# Reading a nanobody interface on a MerR-family regulator

## The starting design and its site

The target is a MerR-family transcriptional regulator from Betaproteobacteria, a member of a family of bacterial DNA-binding proteins; the sequence shown may be only one domain of it. The binder is a nanobody, a single antibody domain that recognises its target mainly through three loops, CDR1, CDR2 and CDR3. Residues are numbered sequentially along each chain as shown.

Target sequence: MRIEEEFDAWIASFEEGPIGLPELMGLSGLPRDSLRVLVESGLIELRPEGRGWRCSLRAIEKVRRAGRLRSDFALNDAGMLLAFTLFERIEALEEELRRLRCQLPRT

Starting binder sequence: EVKLVESGGGLVQPGGSLRLSCAASGSISSFYAIGWYRQTPGKQRDLVADINNAGITLYGDSVKGRFTISRDNTKNTVYLQMNSLKPEDTAVYYCYGDGRFLRDYWGQGTQVTVSS

The two are predicted to dock like this:
């Protein structure tokens, strides 16, 4: 129920936000059902704005990468989610490494 | 291997215009998207604009309405028209292409300086 409500809110934000659903499908090459999988997984950042939702530039870039991976490697939706999750983890680890390197003493 | 070569950078006064070109040594239709990132010293590269193989454009928030990206598939070239330039647009501008199989392509960069 809440997942379906989140997807309905996602659809509404496309109609009122800066990027519509057909445009995001065109930017990424993902069909509607695959976008629903990303939304239901919680991997797409949606921000409330007024009566709708805003899809951030970072979220758009993530969706485009998912589409690129899905197409290049002929992934089903589960494979796409796995690959996307692994990229999120890699990015998080790289950020932590950069932070730790900035804390090293200069000697 | 596809190479990307930028041109058109330079020094311009605030409010001025520049047009950047990115020539590819191979077909730009093989990229999922091609366009421009920019970087100031000490910061990560930021998306300026790109255009995908379906012709759909994406712009960074700080350049919407001022910059226009376009492509010419017959010349394998992408253009960035930059109008109403501001000092904060000063950066190295890199041509960038999203290739297949996780190959990313970068140009060498061209300096754009907006200063009076």
């Amino acid at each position: 129920m809440r997942i379906e409500e989140e997807f309905d809110a996602w659809i509404a934000s496309f109609e009122e936000g800066p990027i519509g659903l057909p445009e995001l499908m065109g930017l990424s090459g993902l069909p509607r059902d695959s976008l629903r999988v990303l939304v239901e997984s919680g991997l797409i950042e949606l921000r409330p704005e007024g009566r709708g939702w805003r899809c951030s530039l970072r979220a758009i870039e993530k969706v485009r990468r998912a589409g690129r991976l899905r197409s290049d490697f002929a992934l089903n939706d589960a494979g796409m989610l796995l690959a996307f999750t692994l990229f999120e983890r890699i990015e998080a680890l790289e950020e932590e490494l950069r932070r730790l390197r900035c804390q090293l003493p200069r000697t | 291997e596809v190479k990307l070569v930028e041109s058109g950078g330079g020094l311009v006064q605030p409010g001025g215009s520049l047009r950047l070109s990115c020539a590819a040594s191979g077909s730009i239709s093989s990229f999922y998207a091609i366009g421009w990132y920019r970087q100031t010293p000490g910061k990560q590269r930021d998306l300026v604009a790109d255009i995908n193989n379906a012709g759909i454009t994406l712009y960074g928030d700080s350049v919407k309405g001022r910059f226009t990206i376009s492509r010419d598939n017959t010349k394998n070239t992408v253009y960035l028209q930059m109008n109403s330039l501001k000092p904060e647009d000063t950066a190295v501008y890199y041509c960038y292409g999203d290739g297949r199989f996780l190959r990313d392509y970068w140009g060498q960069g061209t300096q754009v300086t907006v200063s009076s």

Every structure and every binding outcome here is computed, not measured, and may be mistaken.

The starting nanobody sits mostly on helical parts of the target. In CDR1, Tyr32 lies against the target's Arg68, Ser71 and Asp72, with hydrogen bonds to the last two. In CDR2, Asp50 forms a salt bridge with the target's Arg64, the side chain of Asn52 hydrogen-bonds to the backbone of Gly26, Ile56 covers Gly26 and Leu27, and Leu58 rests on Leu57 and Ile60. Leu47, in the framework, also touches the target's Leu57.

CDR3 supplies the rest. Asp98 and Asp104 form salt bridges with the target's Arg68, and Arg100 forms one with Asp72. The backbones of Gly99 and Phe101 hydrogen-bond to Arg68 and Asp72 respectively. The Phe101 ring also meets Asp72 and Phe73, while Leu102 sits against Leu69 and Phe87. The site is therefore a mixture of greasy patches and charged side chains.

## The outer contacts of CDR1 and CDR2

How does a candidate with tryptophan in place of Tyr32 and tryptophan in place of Ile56 alter the way the binder recognises the target? Predicted recognition improves, and both mutations carry forward into the parent. Trp32 now covers the target's Ser28 and Arg68, giving up Tyr32's contacts and hydrogen bonds with Ser71 and Asp72. Trp56 keeps Ile56's contacts with Gly26 and Leu27 and adds Glu23. The larger aromatic surfaces may outweigh the lost hydrogen bonds, though the pair was tested together and neither can take the credit alone.

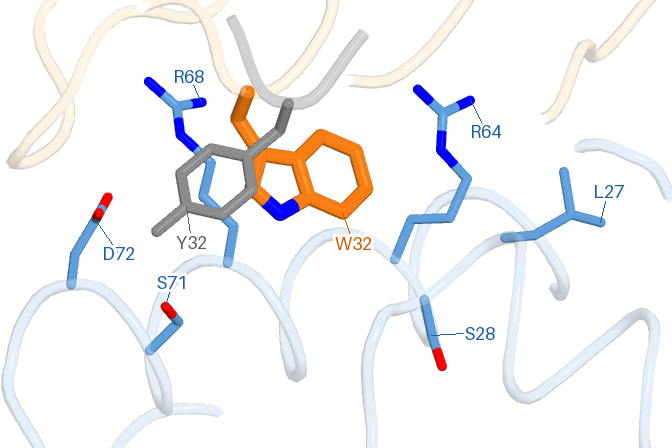
Tryptophan in place of Tyr32 (old side chain gray, new one orange), with the target's Leu27, Ser28, Arg64, Arg68, Ser71 and Asp72 in blue. Dashes in these pictures mark polar contacts in a single prediction; the text counts only contacts that most of the models share.

## CDR2 and CDR3 together

Should the candidate with arginine in place of Trp56, glutamate in place of Gly99 and phenylalanine in place of Leu102 be considered a gain-of-binding variant? No, it is predicted to lose binding by a wide margin, and the parent stands. In the parent, Trp56 covers the target's Glu23, Gly26 and Leu27, the backbone of Gly99 hydrogen-bonds to Arg68, and Leu102 touches Leu69, Phe73 and Phe87. The model cannot place this candidate with confidence, so its new contacts are unknown. Charge alone does not explain the drop, since Arg56 would be near Glu23 and Glu99 near Arg68, both opposite in charge.

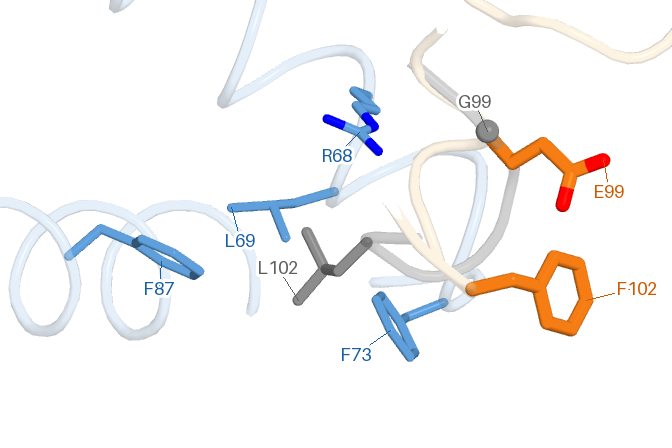
Phenylalanine in place of Leu102 and glutamate in place of Gly99, laid onto the earlier design's pose, with the target's Arg68, Leu69, Phe73 and Phe87.

I'm deciding whether to order the candidate with glycine in place of Asn52, tryptophan in place of Phe101 and isoleucine in place of Leu102. Does it bind the target better or worse than the parent? Much worse, by prediction; the parent is kept. Asn52's side chain hydrogen-bonds to the backbone of the target's Gly26 and Leu27, and glycine has no side chain with which to do that. This probably contributes, but Phe101, which meets Asp72 and Phe73, and Leu102 changed as well, and no reliable placement shows how the replacements sit.

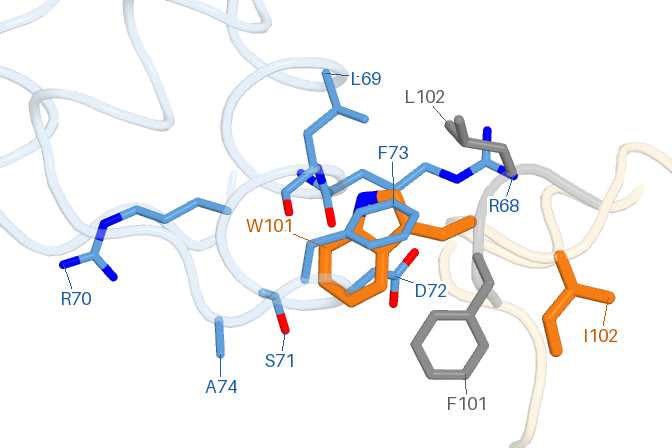
Tryptophan in place of Phe101 and isoleucine in place of Leu102, laid onto the earlier design's pose, with the target's Arg68, Leu69, Arg70, Ser71, Asp72, Phe73 and Ala74.

Rate the candidate with arginine in place of Trp56, phenylalanine in place of Leu58 and tryptophan in place of Leu102: helps, hurts, or neutral? It hurts, with a large predicted loss, so the parent does not change. Leu58 lies on the target's Leu57, Ile60 and Arg64, and Leu102 on Leu69, Phe73 and Phe87. Both replacements stay hydrophobic but are bulkier, so one possible reason is that these spots have little room to spare. With Trp56 also lost, the blame cannot be divided.

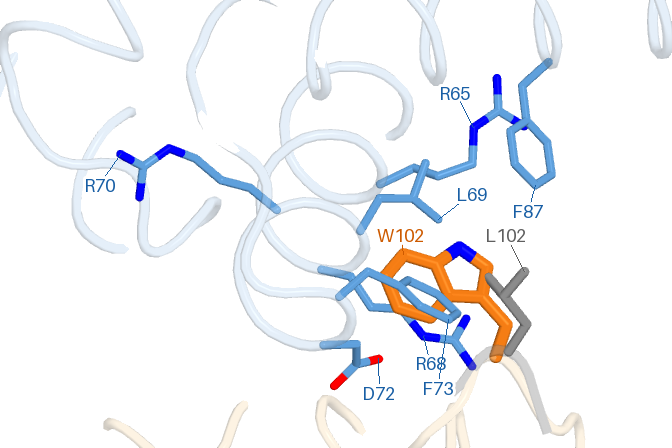
Tryptophan in place of Leu102, laid onto the earlier design's pose, with the target's Arg65, Arg68, Leu69, Arg70, Asp72, Phe73 and Phe87.

## CDR1 and its partners

Is the candidate with glutamate in place of Trp32, histidine in place of Asn52 and lysine in place of Arg100 a poorer binder of the target than the parent? Yes, a far poorer binder, according to the prediction, and none of the three is adopted. Trp32 covers the target's Ser28 and Arg68, Asn52 holds the backbone of Gly26 and Leu27, and Arg100 pairs with Asp72. Lysine keeps the positive charge, so the likelier problems are the lost aromatic surface at 32 and the altered side chain at 52.

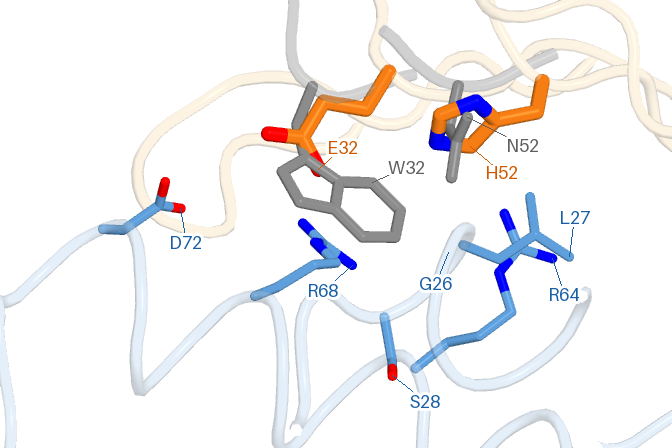
Glutamate in place of Trp32 and histidine in place of Asn52, with the target's Gly26, Leu27, Ser28, Arg64, Arg68 and Asp72.

Is the candidate with serine in place of Trp32 and isoleucine in place of Trp56 a stronger or weaker binder than the parent? Much weaker, as modelled, and the parent remains. Isoleucine at 56 is what the starting design carried, where it touched the target's Gly26 and Leu27, so it is not unworkable in itself. Small, polar Ser32 offers far less surface to Ser28 and Arg68 than tryptophan does, which makes it the likelier culprit, though the pair was not separated.

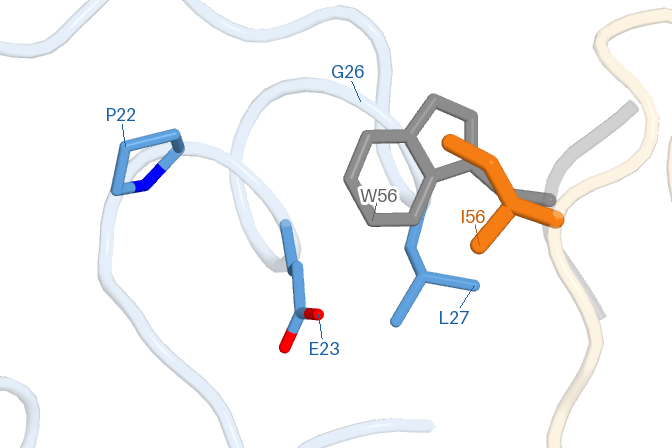
Isoleucine in place of Trp56, with the target's Pro22, Glu23, Gly26 and Leu27.

How does a candidate with valine in place of Ala33 and aspartate in place of Phe101 alter the way the binder recognises the target? Predicted recognition worsens sharply, and the parent is retained. Ala33 makes only slight contact with the target's Arg64. Phe101 does more, with its ring against Asp72 and Phe73 and its backbone hydrogen-bonded to Asp72. Aspartate removes the ring and would bring a negative charge towards Asp72, a plausible source of repulsion.

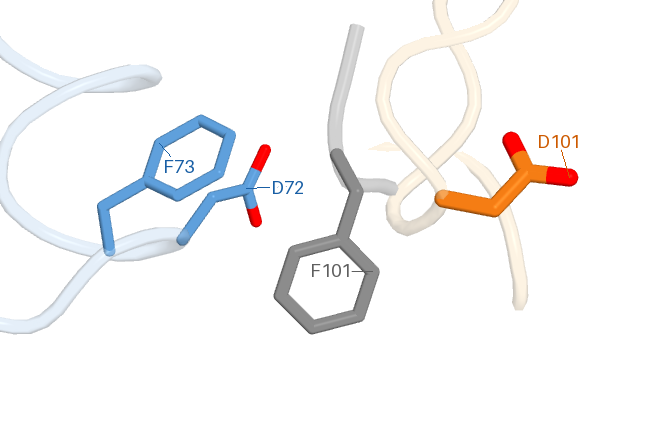
Aspartate in place of Phe101, laid onto the earlier design's pose, with the target's Asp72 and Phe73.

## The CDR2 surface and its borders

Should the candidate with leucine in place of Trp56, aspartate in place of Leu58 and glutamine in place of Gly99 be considered a gain-of-binding variant? No, it loses a great deal of predicted binding, and the parent carries on. Leu58 rests on the target's Leu57 and Ile60, where a charged aspartate would be poorly matched, even with Arg64 close by. That is the plainest explanation, but Trp56's broad surface and the glycine at 99 are gone too.

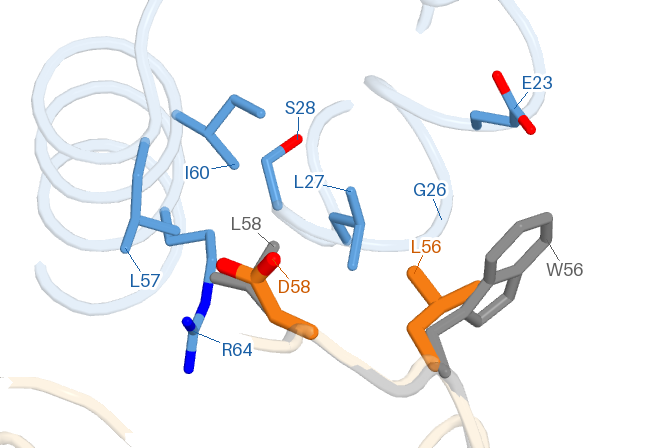
Leucine in place of Trp56 and aspartate in place of Leu58, laid onto the earlier design's pose, with the target's Glu23, Gly26, Leu27, Ser28, Leu57, Ile60 and Arg64.

I'm deciding whether to order the candidate with methionine in place of Thr57 and lysine in place of Arg103. Does it bind the target better or worse than the parent? Neither; predicted binding is about the same, and the parent is left as it was. Residue 57 only grazes the target's Leu27 before and after. Residue 103 hydrogen-bonds to Arg68 through its backbone, which may be why changing its side chain matters little. Trp32 gains a hydrogen bond to Asp72, with no clear benefit overall.

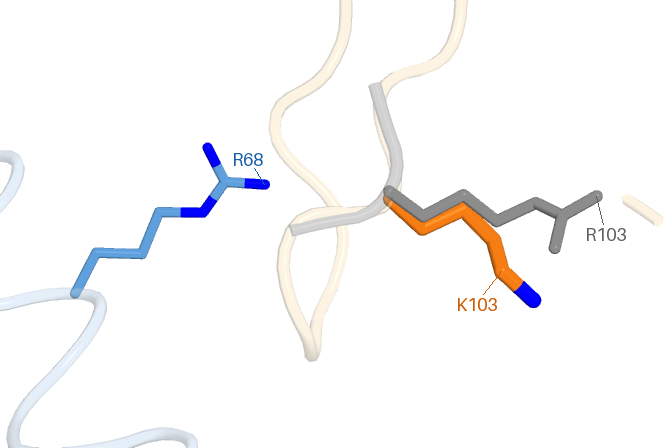
Lysine in place of Arg103, with the target's Arg68.

Rate the candidate with aspartate in place of Trp56 and isoleucine in place of Leu58: helps, hurts, or neutral? It hurts badly in the prediction, and neither mutation is kept. Trp56 lies against the target's Glu23, Gly26 and Leu27. Aspartate would lose that aromatic surface and set a negative charge near Glu23, which probably matters more than swapping leucine for the similarly greasy isoleucine at 58.

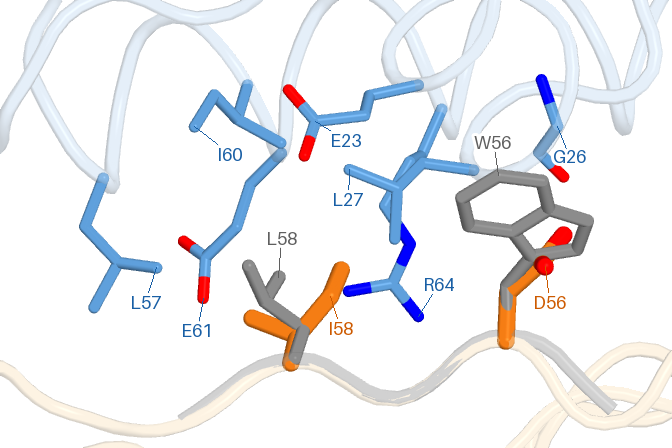
Isoleucine in place of Leu58 and aspartate in place of Trp56, laid onto the earlier design's pose, with the target's Glu23, Gly26, Leu27, Leu57, Ile60, Glu61 and Arg64.

## The base of CDR3 and the edge of CDR2

Is the candidate with tryptophan in place of Tyr59, threonine in place of Tyr96 and tyrosine in place of Asp98 a poorer binder of the target than the parent? No, it is a better binder by prediction, and all three mutations enter the parent. Asp98 had a salt bridge with the target's Arg68; Tyr98 gives that up but still lies against Arg68, while Asp104 remains to pair with it. Residue 59 only brushes Leu57, and residue 96 has no steady contact. Elsewhere, Leu58 gains Leu27 and Leu47 loses Leu57. These shifts do not show which mutation is responsible.

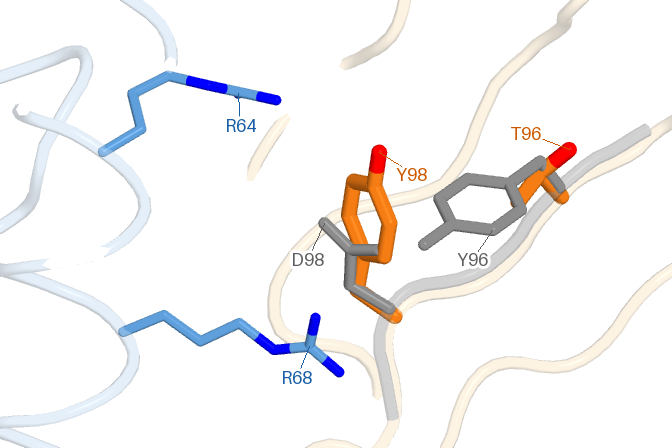
Tyrosine in place of Asp98 and threonine in place of Tyr96, with the target's Arg64 and Arg68.

Is the candidate with leucine in place of Trp59, arginine in place of Tyr98 and aspartate in place of Gly99 a stronger or weaker binder than the parent? Far weaker, the model predicts, so the parent holds. Tyr98 lies against the target's Arg68, and arginine there would set like charge beside like, a reasonable suspect. The change at Gly99, whose backbone hydrogen-bonds to the same Arg68, may also contribute.

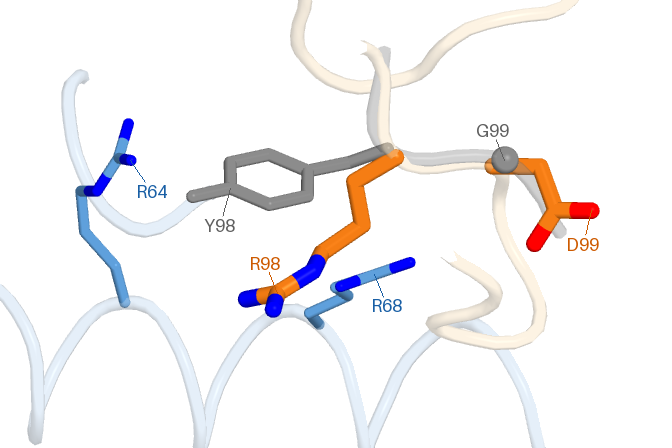
Arginine in place of Tyr98 and aspartate in place of Gly99, laid onto the earlier design's pose, with the target's Arg64 and Arg68.

How does a candidate with tyrosine in place of Trp56 and methionine in place of Leu102 alter the way the binder recognises the target? Predicted recognition is essentially unchanged, and the parent stays in place. Tyr56 keeps the target's Gly26 and Leu27 but loses Glu23. Met102 keeps Leu69, Phe73 and Phe87, and adds contact with Arg68 and a backbone hydrogen bond to Asp72. Both replacements preserve the general character of the originals, aromatic at 56 and flexible and greasy at 102, which fits the small effect.

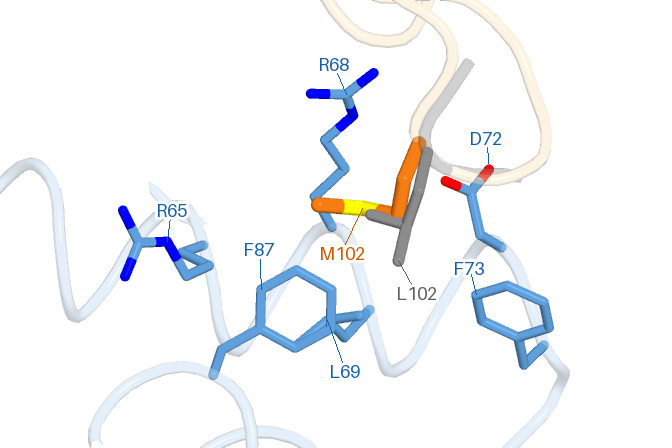
Methionine in place of Leu102, with the target's Arg65, Arg68, Leu69, Asp72, Phe73 and Phe87.

Should the candidate with alanine in place of Asn52 and glutamine in place of Phe101 be considered a gain-of-binding variant? No, it is expected to lose binding heavily, and the parent is unchanged. Alanine cannot make the side-chain hydrogen bonds that Asn52 makes to the backbone of the target's Gly26 and Leu27, and glutamine lacks the ring that Phe101 lays on Asp72 and Phe73. Either loss could account for the result.

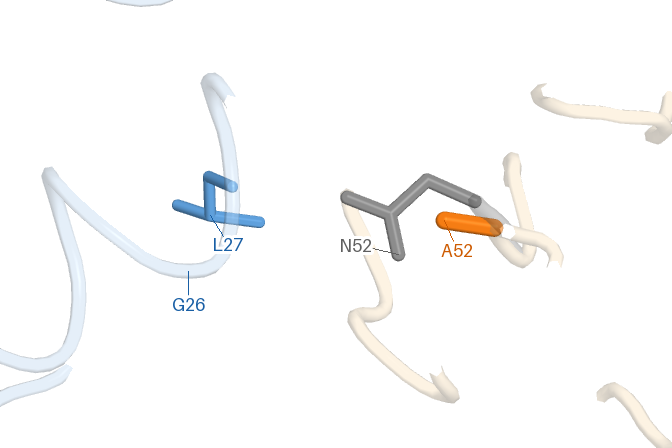
Alanine in place of Asn52, laid onto the earlier design's pose, with the target's Gly26 and Leu27.

## All three loops around the central helix

I'm deciding whether to order the candidate with isoleucine in place of Trp32, glycine in place of Leu58 and tyrosine in place of Arg100. Does it bind the target better or worse than the parent? Much worse, on the computed ranking, and the parent is kept. Leu58 now touches the target's Phe14, Leu27, Leu57, Ile60 and Arg64, and glycine would leave that greasy surface uncovered. Isoleucine is hydrophobic but lacks the aromatic breadth that Trp32 spreads over Ser28, Arg64 and Arg68. Arg100 only grazes Asp72 in this parent, so its part is probably smaller.

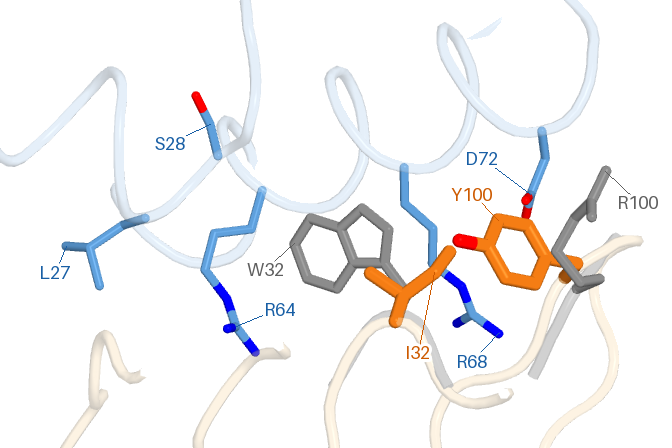
Isoleucine in place of Trp32 and tyrosine in place of Arg100, laid onto the earlier design's pose, with the target's Leu27, Ser28, Arg64, Arg68 and Asp72.

Rate the candidate with glutamine in place of Trp32, phenylalanine in place of Leu58 and glutamine in place of Leu102: helps, hurts, or neutral? It hurts, and the predicted loss is large; the parent is not replaced. Leu102 sits among the target's Leu69, Phe73 and Phe87, where polar glutamine is a poor match. Trp32's aromatic surface is lost as well, so the damage may be shared.

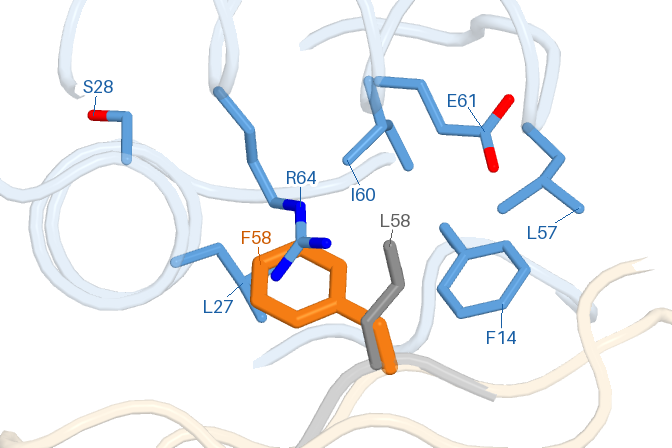
Phenylalanine in place of Leu58, laid onto the earlier design's pose, with the target's Phe14, Leu27, Ser28, Leu57, Ile60, Glu61 and Arg64.

The overall best is therefore the parent carrying tryptophan at 32, 56 and 59, threonine at 96 and tyrosine at 98. It is predicted to bind far better than the starting design, with moderate confidence in its interface.

Final binder sequence: EVKLVESGGGLVQPGGSLRLSCAASGSISSFWAIGWYRQTPGKQRDLVADINNAGWTLWGDSVKGRFTISRDNTKNTVYLQMNSLKPEDTAVYYCTGYGRFLRDYWGQGTQVTVSS

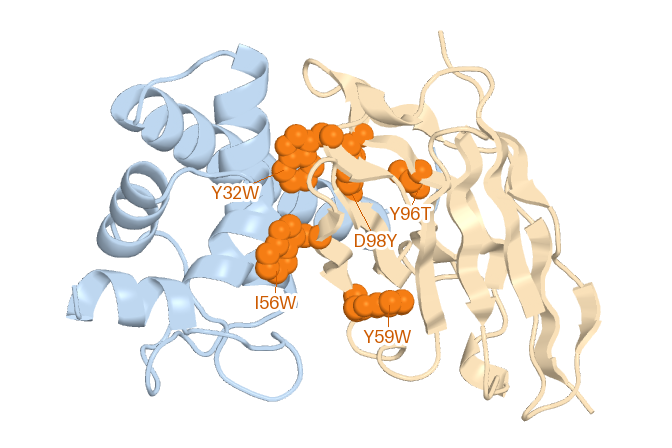
The whole final complex, target pale blue and binder pale orange, with the side chains that differ from the starting design as orange spheres.

## What this target wants from a binder

The predictions favor a broad aromatic residue at 32, over the target's Ser28, Arg64 and Arg68. Glutamate, serine, isoleucine and glutamine there all appear in candidates that fall sharply, though always with other mutations. At 56, tryptophan and tyrosine both serve over Gly26 and Leu27, and the starting isoleucine was workable; arginine, aspartate and leucine appear only in losing combinations.

Leucine is the safe choice at 58, against Leu57, Ile60 and their neighbours: phenylalanine, isoleucine, aspartate and glycine all coincide with large losses. At 102, leucine or methionine suits the patch formed by Leu69, Phe73 and Phe87, while bulkier rings, isoleucine and glutamine remain doubtful. Phe101 is best left alone, since tryptophan, aspartate and glutamine all accompany failures.

For polar contacts, keep Asn52, whose side chain holds the backbone of Gly26 and Leu27, and keep Gly99, where every side chain tried came with a steep drop. Asp50 and Asp104, which pair with Arg64 and Arg68, were never varied, so retaining them is a sensible inference rather than a tested rule. Tyrosine is favored at 98 as part of a group of three mutations, whereas arginine, near the target's own arginines, is best avoided. Positions 57 and 103 look tolerant, at least to methionine and lysine. Because mutations were always made together, each of these single-position lessons is provisional.